The binder in this design run covers one face of a target helix, along with parts of the loops at both ends of the target chain. The helix offers small and medium hydrophobic side chains bordered by charged ones. The target is a DUF1488 domain-containing protein from Bradyrhizobium, or possibly one domain of it.

Target sequence: MALEQACFTSFEYDRMIVRFSMRDGAKVIPCAISTSAMDELEGAGRAASSEREAQFMRLRARVEARAAVKYMAGEFEGVPAGIILRSIDFRKPK

Starting binder, a 66-residue minibinder: SEEEFLAEAAEMDRFFTREGSRLSEEDRSLMRSVFELFKSANEERRRRLFREFLLLIREWRERRRQ

Co-folded model of the target and the binder:
């Protein structure tokens, strides 16, 4: 079974995050990615708020893979516990 | 199955051998992480990770299309 496609949930302007979900079988995993991480991944400057869903969809493969790596490494955070991606998660490790 | 694992691992390894020098450091790091998890995963998770790897290849090729 393919890992379920990361499914866009919402853009939260006040927190500057995009929420999405992923599946591990029947289990739904709450996830988020900062807009600055997405802008840095794309490298085209700050995307407009109205474009955040489309931007997420363009970046989906990389976002999904990075979330999966964190998930399998047990790197949960937040309340409720989930996977949160920030710019540091896509940079070369020192 | 063991045959499926070996075939999938070989395919990922061939990709790195043939195209690894064309990847950015960031792309290579992410794809390497997926492959390392694949090698230690159970059969169900291996299939998922292999598909993730293939999606990353496809998306990367689209970004580089000239």
């Amino acid at each position: 079974m393919a890992l379920e496609q990361a499914c866009f949930t919402s853009f939260e302007y006040d927190r500057m995050i995009v929420r999405f979900s992923m599946r591990d079988g029947a289990k739904v995993i709450p996830c988020a990615i900062s807009t600055s991480a997405m802008d840095e991944l794309e490298g085209a400057g700050r995307a407009a708020s109205s474009e955040r869903e489309a931007q997420f969809m363009r970046l989906r493969a990389r976002v999904e893979a990075r979330a999966a790596v964190k998930y399998m490494a047990g790197e949960f955070e937040g309340v409720p516990a989930g996977i949160i991606l920030r710019s540091i998660d896509f940079r070369k490790p020192k | 199955s063991e045959e499926e694992f070996l075939a999938e691992a070989a395919e990922m390894d061939r990709f790195f051998t043939r195209e690894g020098s064309r990847l950015s450091e960031e792309d290579r790091s992410l794809m390497r992480s997926v492959f390392e998890l694949f090698k230690s995963a159970n059969e169900e998770r291996r299939r998922r990770l292999f598909r993730e790897f293939l999606l990353l290849i496809r998306e990367w090729r689209e970004r580089r299309r000239q």

The binder's second and third helices meet the target helix between Ala61 and Met72. Every mutation is made in the binder, and each trial builds on, and is compared with, the best design so far. All structures are models, and every statement about binding is a prediction drawn from them, with nothing measured.

Trial 1 changes glutamate 25 to glycine and glutamate 44 to arginine. Glu25, in helix 2, forms a salt bridge with the target's Lys92, while Glu44, in helix 3, only grazes the target's Met1. The pair scores far below the starting design, and the model cannot place the binder reliably. Glycine may loosen the helix, or the charge reversal may be costly, but the two effects cannot be separated.

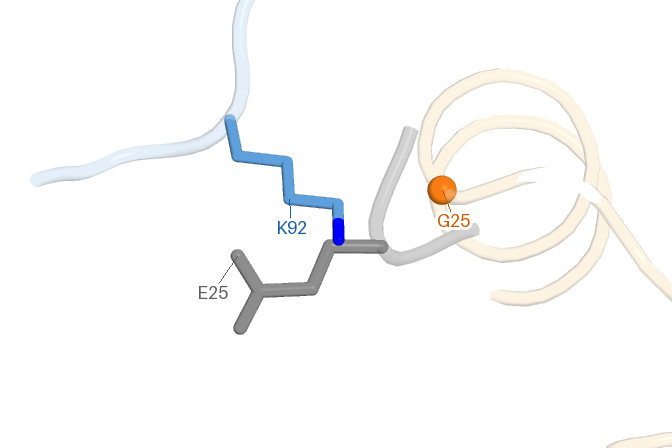
Glutamate 25 to glycine near the target's Lys92, with the old side chain gray, the new one orange and target residues blue. Dashes in these pictures mark polar contacts in a single prediction; a bond that most other predictions lack is treated as absent in the text.

Trial 2 changes aspartate 27 to glutamate in helix 2, where Asp27 brushes the target's Arg62. The predicted effect is strongly negative, and the binding mode becomes uncertain. The charge is unchanged, so side-chain length may matter, although so faint a contact explains little.

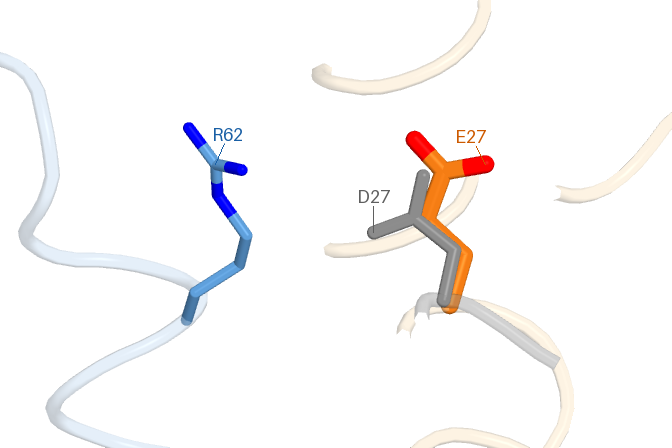
Aspartate 27 to glutamate near the target's Arg62.

Trial 3 changes arginine 48 to valine. From helix 3, Arg48 lies against the target's Met1, Ala2 and Leu3. This variant scores far below the starting design and has no dependable placement. Valine is probably too short to reach the target's N-terminus, and its branching suits a helix less well.

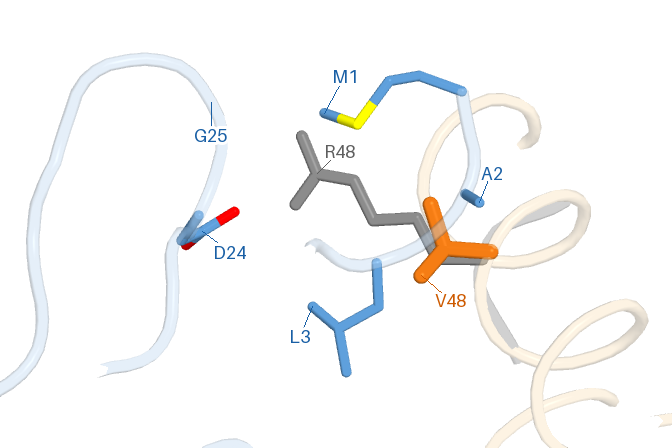
Arginine 48 to valine, overlaid on the earlier pose, with the target's Met1, Ala2, Leu3 and Asp24.

Trial 4 combines glutamate 44 to arginine with glutamate 59 to lysine. Glu44 skims the target's Met1, and Glu59, further along helix 3, rests on the target's Ala61 and pairs with its Arg62. The predicted effect is large and negative, leaving no trustworthy complex. Lysine could be repelled by Arg62, but Arg44 was also present in trial 1 and may contribute to both results.

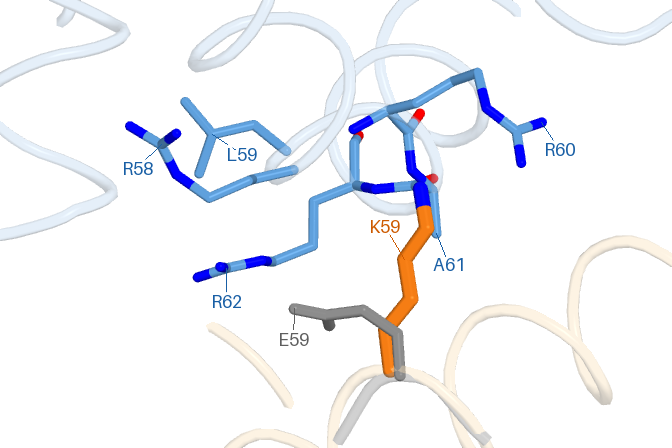
Glutamate 59 to lysine, overlaid on the earlier pose, with the target's Arg58, Ala61 and Arg62.

Trial 5 changes glutamate 25 to proline and arginine 45 to glutamine. Glu25 makes the salt bridge to the target's Lys92, and Arg45, in helix 3, leans on the target's Met72. The pair scores far above the starting design, and both mutations are carried forward. Pro25 still touches Lys92 without the charge pair, while Gln45 contacts the target's Met1 and hydrogen-bonds to its backbone. Proline may steady the start of helix 2 and glutamine may secure the target's N-terminus, but neither can be credited alone.

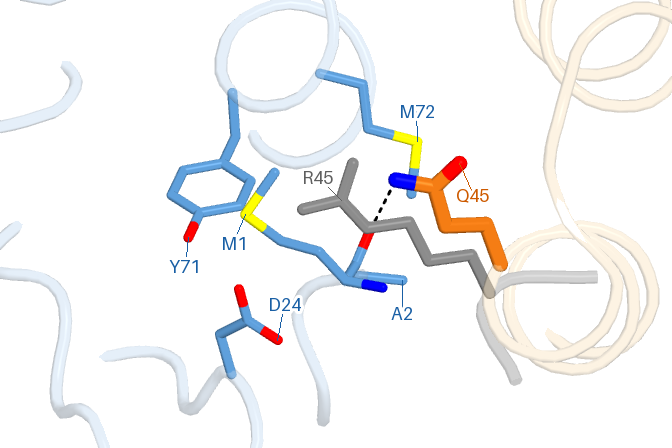
Arginine 45 to glutamine with the target's Met1, Ala2 and Met72.

Trial 6 changes glutamine 45 to methionine, at the residue now hydrogen-bonded to the target's Met1. The result scores far below the best design so far, with no reliable docking. Methionine is similar in size but lacks the amide, which suggests that this position prefers a polar group.

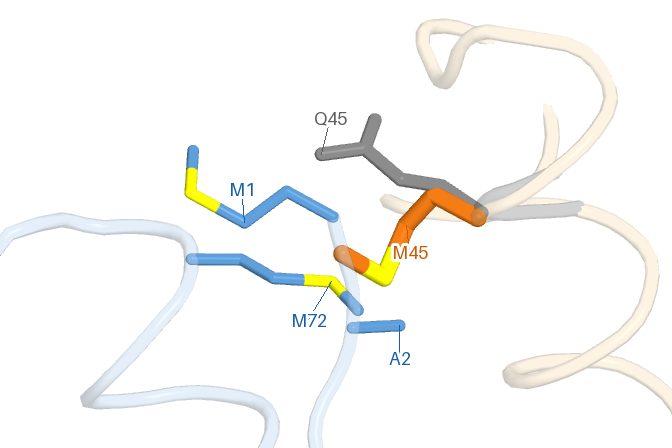
Glutamine 45 to methionine, overlaid on the earlier pose, with the target's Met1, Ala2 and Met72.

Trial 7 changes glutamate 26 to glutamine. Glu26, in helix 2, makes glancing contact with the target's Phe90, Arg91 and Lys92. The predicted effect is roughly neutral, and Glu26 stays. Gln26 grazes only Phe90, so the charge at this edge of the interface seems to contribute little.

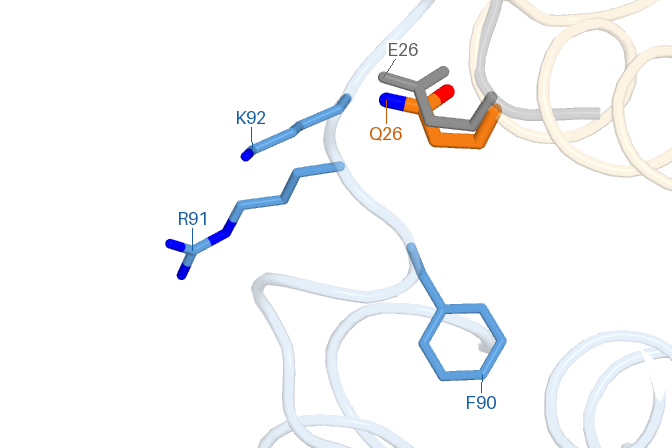
Glutamate 26 to glutamine with the target's Phe90, Arg91 and Lys92.

Trial 8 changes arginine 51 to glycine, at a helix 3 position with no consistent target contact. The variant scores below the best design so far. Gly51 makes no lasting contact either, so the interface offers no explanation. Glycine's flexibility may weaken a helix that carries much of the binding surface.

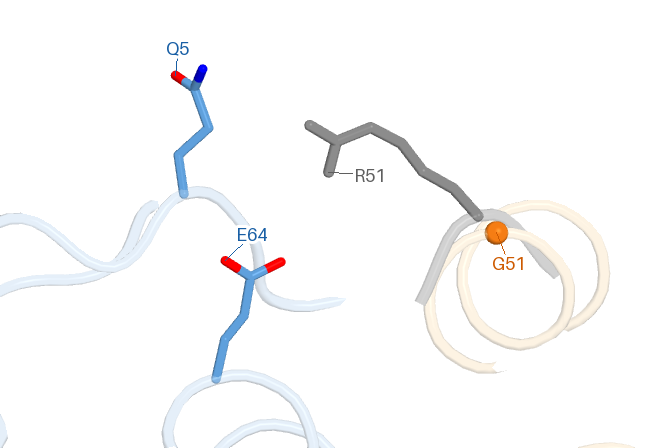
Arginine 51 to glycine with the target's Gln5 and Glu64.

Trial 9 changes glutamate 59 to isoleucine, at the residue that touches the target's Ala61 and pairs with its Arg62. Here the predicted effect is strongly negative, and the binder's position is unresolved. A branched hydrophobic side chain is probably a poor neighbor for the charged end of Arg62.

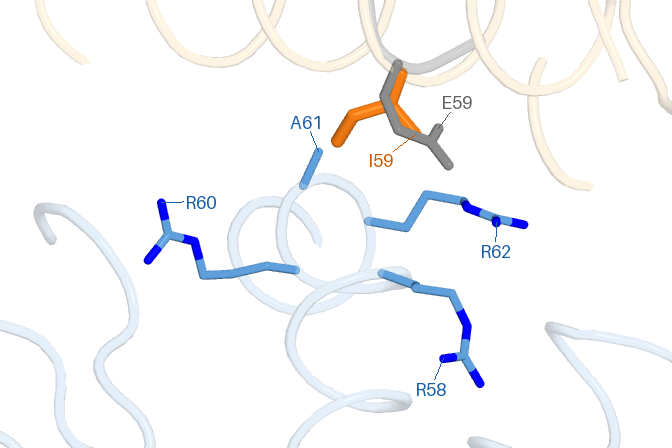
Glutamate 59 to isoleucine, overlaid on the earlier pose, with the target's Arg58, Ala61 and Arg62.

Trial 10 changes leucine 30 to valine. Leu30, in helix 2, nestles against the target's Arg62, Ala65 and Arg66. Valine scores far below leucine and yields no convincing complex. Leucine probably fills the space over the small alanine and between the nonpolar stems of the arginines, which the shorter valine would leave partly empty.

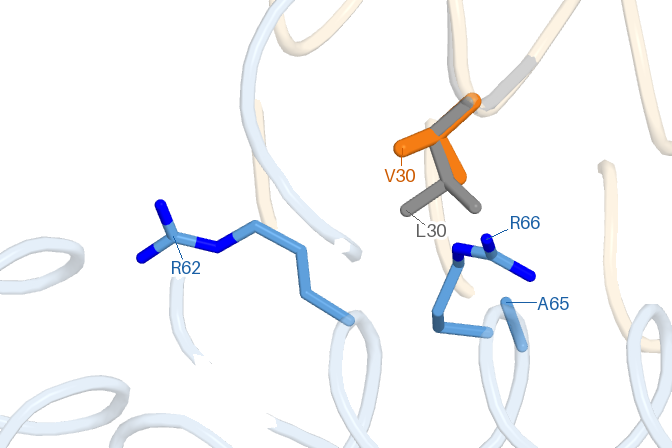
Leucine 30 to valine, overlaid on the earlier pose, with the target's Arg62, Ala65 and Arg66.

Trial 11 changes leucine 55 to valine in helix 3, where Leu55 only brushes the target's Ala61 and Glu64. The predicted effect is large and negative, and no placement is dependable. Such light contacts do not account for this, but leucine's shape may matter to the binder's own structure.

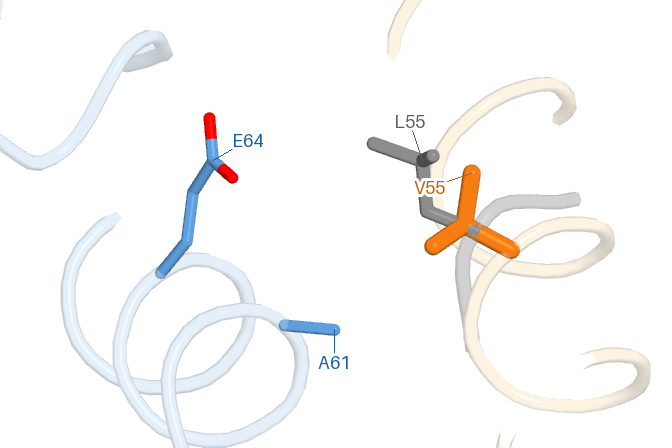
Leucine 55 to valine with the target's Ala61 and Glu64.

Trial 12 changes glutamate 59 to serine, again at the partner of the target's Ala61 and Arg62. It scores about level with the best design so far and is not kept. Ser59 hardly reaches either residue. Elsewhere, the binder's Gln45 loses its hold on the target's Met1, and Arg48 loses a hydrogen bond to the backbone of the target's Ala2. The salt bridge is apparently dispensable when the replacement is small and polar, so trial 9 probably reflects more than lost charge.

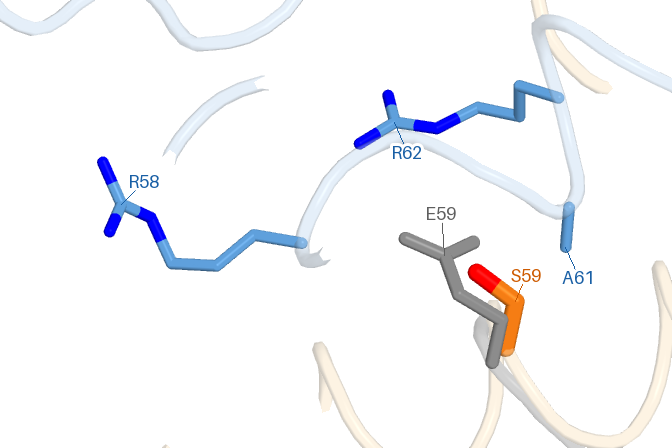
Glutamate 59 to serine with the target's Arg58, Ala61 and Arg62.

Trial 13 changes serine 33 to asparagine and arginine 51 to asparagine. Ser33, in helix 2, sits against the target's Val69, while Arg51 has no regular partner on the target. Together they score far below the best design so far, and the model settles on no clear arrangement. Asparagine could crowd Val69, and it is a weak helix former at either position, so the cause remains open.

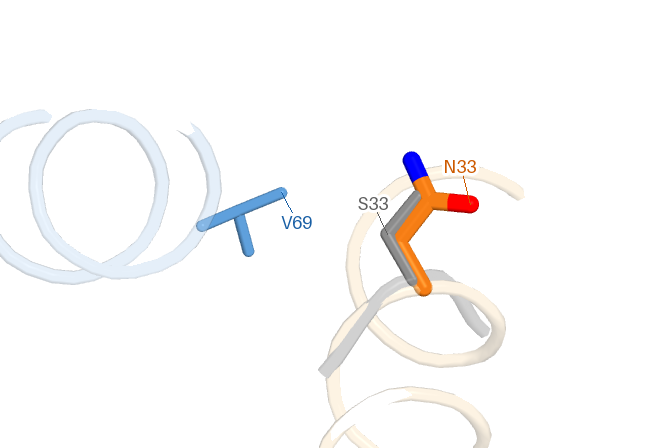
Serine 33 to asparagine, overlaid on the earlier pose, with the target's Val69.

Trial 14 changes arginine 63 to glutamine. Arg63, in helix 3, lies against the target's Arg62, bringing like charges close together. The predicted effect is strongly negative, with the binding mode left in doubt. Arginines can stack despite their charges, and that contact may be worth more than the repulsion costs.

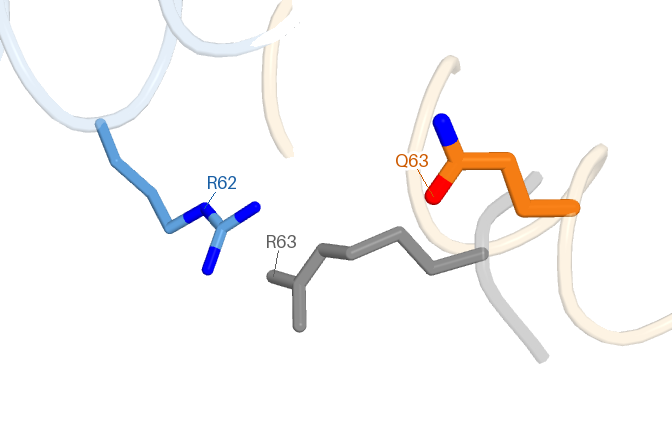
Arginine 63 to glutamine, overlaid on the earlier pose, with the target's Arg62.

Trial 15 changes leucine 55 to phenylalanine, returning to the residue that skims the target's Ala61 and Glu64. Phenylalanine scores far below leucine, and the binder cannot be placed with confidence. Since a smaller and a larger hydrophobic residue both fare poorly, the position seems sensitive to shape, for reasons the contacts do not reveal.

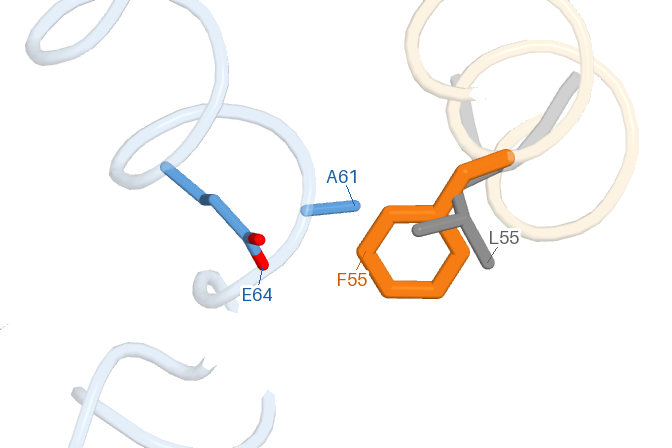
Leucine 55 to phenylalanine with the target's Ala61 and Glu64.

Trial 16 changes glutamate 59 to aspartate, where Glu59 meets the target's Ala61 and Arg62. The predicted effect is positive, and the mutation is carried forward. Asp59 keeps both the Ala61 contact and the Arg62 salt bridge. The binder's Arg48 now touches the target's Met72, while Gln45 lets go of Met1. The shorter acid may hold the charge pair with less flexibility or let the helix settle differently. With serine tolerated too, a short polar side chain seems to suit this site.

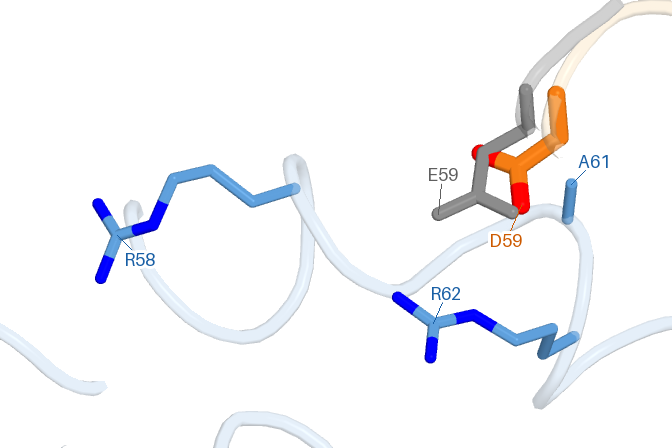
Glutamate 59 to aspartate with the target's Arg58, Ala61 and Arg62.

Trial 17 changes arginine 51 to aspartate. In the current model, Arg51 hydrogen-bonds to the backbone of the target's Leu3. The variant scores far below the best design so far and has no reliable pose. Aspartate cannot donate that bond and brings a negative charge toward the target's Glu64. Like the glycine and asparagine tried here, it is also a poorer helix former than arginine, which may be the common cause.

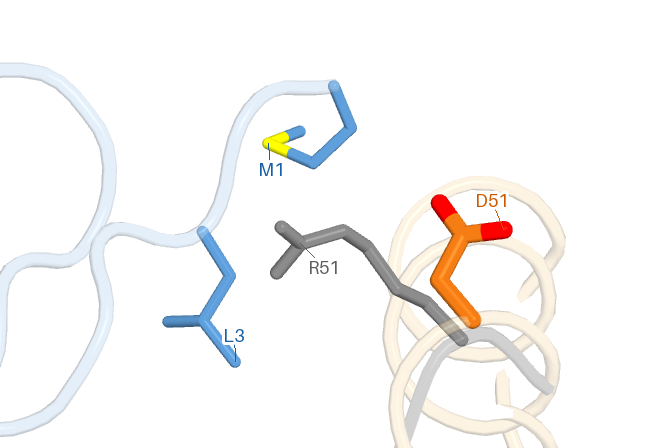
Arginine 51 to aspartate, overlaid on the earlier pose, with the target's Met1 and Leu3.

Trial 18 changes glutamate 52 to histidine. Glu52, in helix 3, presses against the target's Glu64, acid beside acid. The variant scores above the best design so far and is kept. His52 contacts the target's Glu64, Ala65 and Ala68 and hydrogen-bonds to the backbone of its Leu3. The binder's Gln45 regains its bond to Met1, and Arg48 leaves Met72 and forms a salt bridge with the target's Glu4. Histidine probably helps by removing repulsion while laying a flat ring over the alanines.

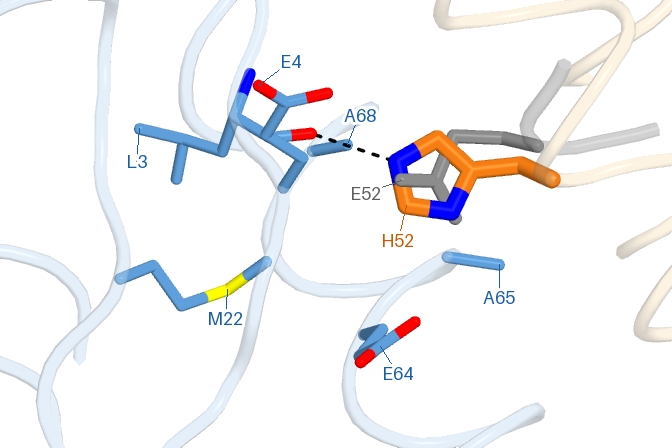
Glutamate 52 to histidine with the target's Leu3, Glu64, Ala65 and Ala68.

The best design overall carries Pro25, Gln45, His52 and Asp59. It scores far above the start in predicted binding, and its interface is modeled with confidence.

Final sequence: SEEEFLAEAAEMDRFFTREGSRLSPEDRSLMRSVFELFKSANEEQRRRLFRHFLLLIRDWRERRRQ

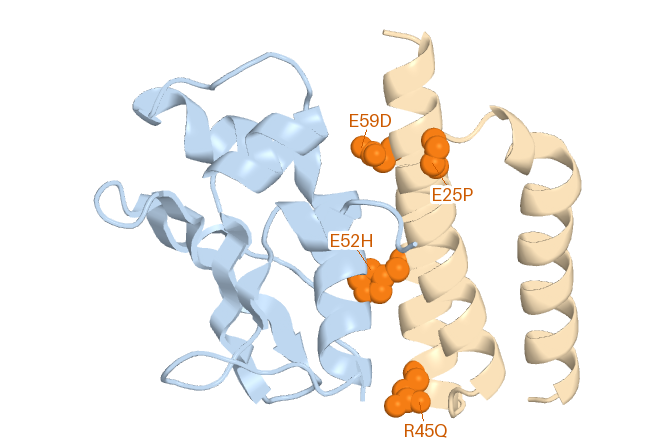
The final complex, with the target pale blue, the binder pale orange and the side chains that differ from the start as orange spheres.

Against this target, the predictions favor hydrophobic cover for the central helix, with polar partners around it. The binder's Leu30 and Leu56 cover the target's Arg62 and Ala65, Ser33 and Leu37 meet Val69, and Leu37 and Leu49 meet Met72. Of these, only Leu30 was tested alone, and it appears to need leucine's reach.

At the target's N-terminus, the models favor side chains that can hydrogen-bond to backbone: the binder's Gln45 to Met1, Arg48 to Ala2 and His52 to Leu3. Arg48 also pairs with the target's Glu4 and Asp24. Beside the target's Arg62, they favor a short acid at binder position 59 and arginine at 63. Pro25 fits against the target's Lys92, though its benefit is not separated from that of Gln45.

The predictions argue against an acid at binder position 52, next to the target's Glu64, and against the hydrophobic replacements tried at 45, 48 and 59. They also favor keeping Asp27, Arg51 and Leu55, which are sensitive to mutation even though they touch the target only lightly or intermittently.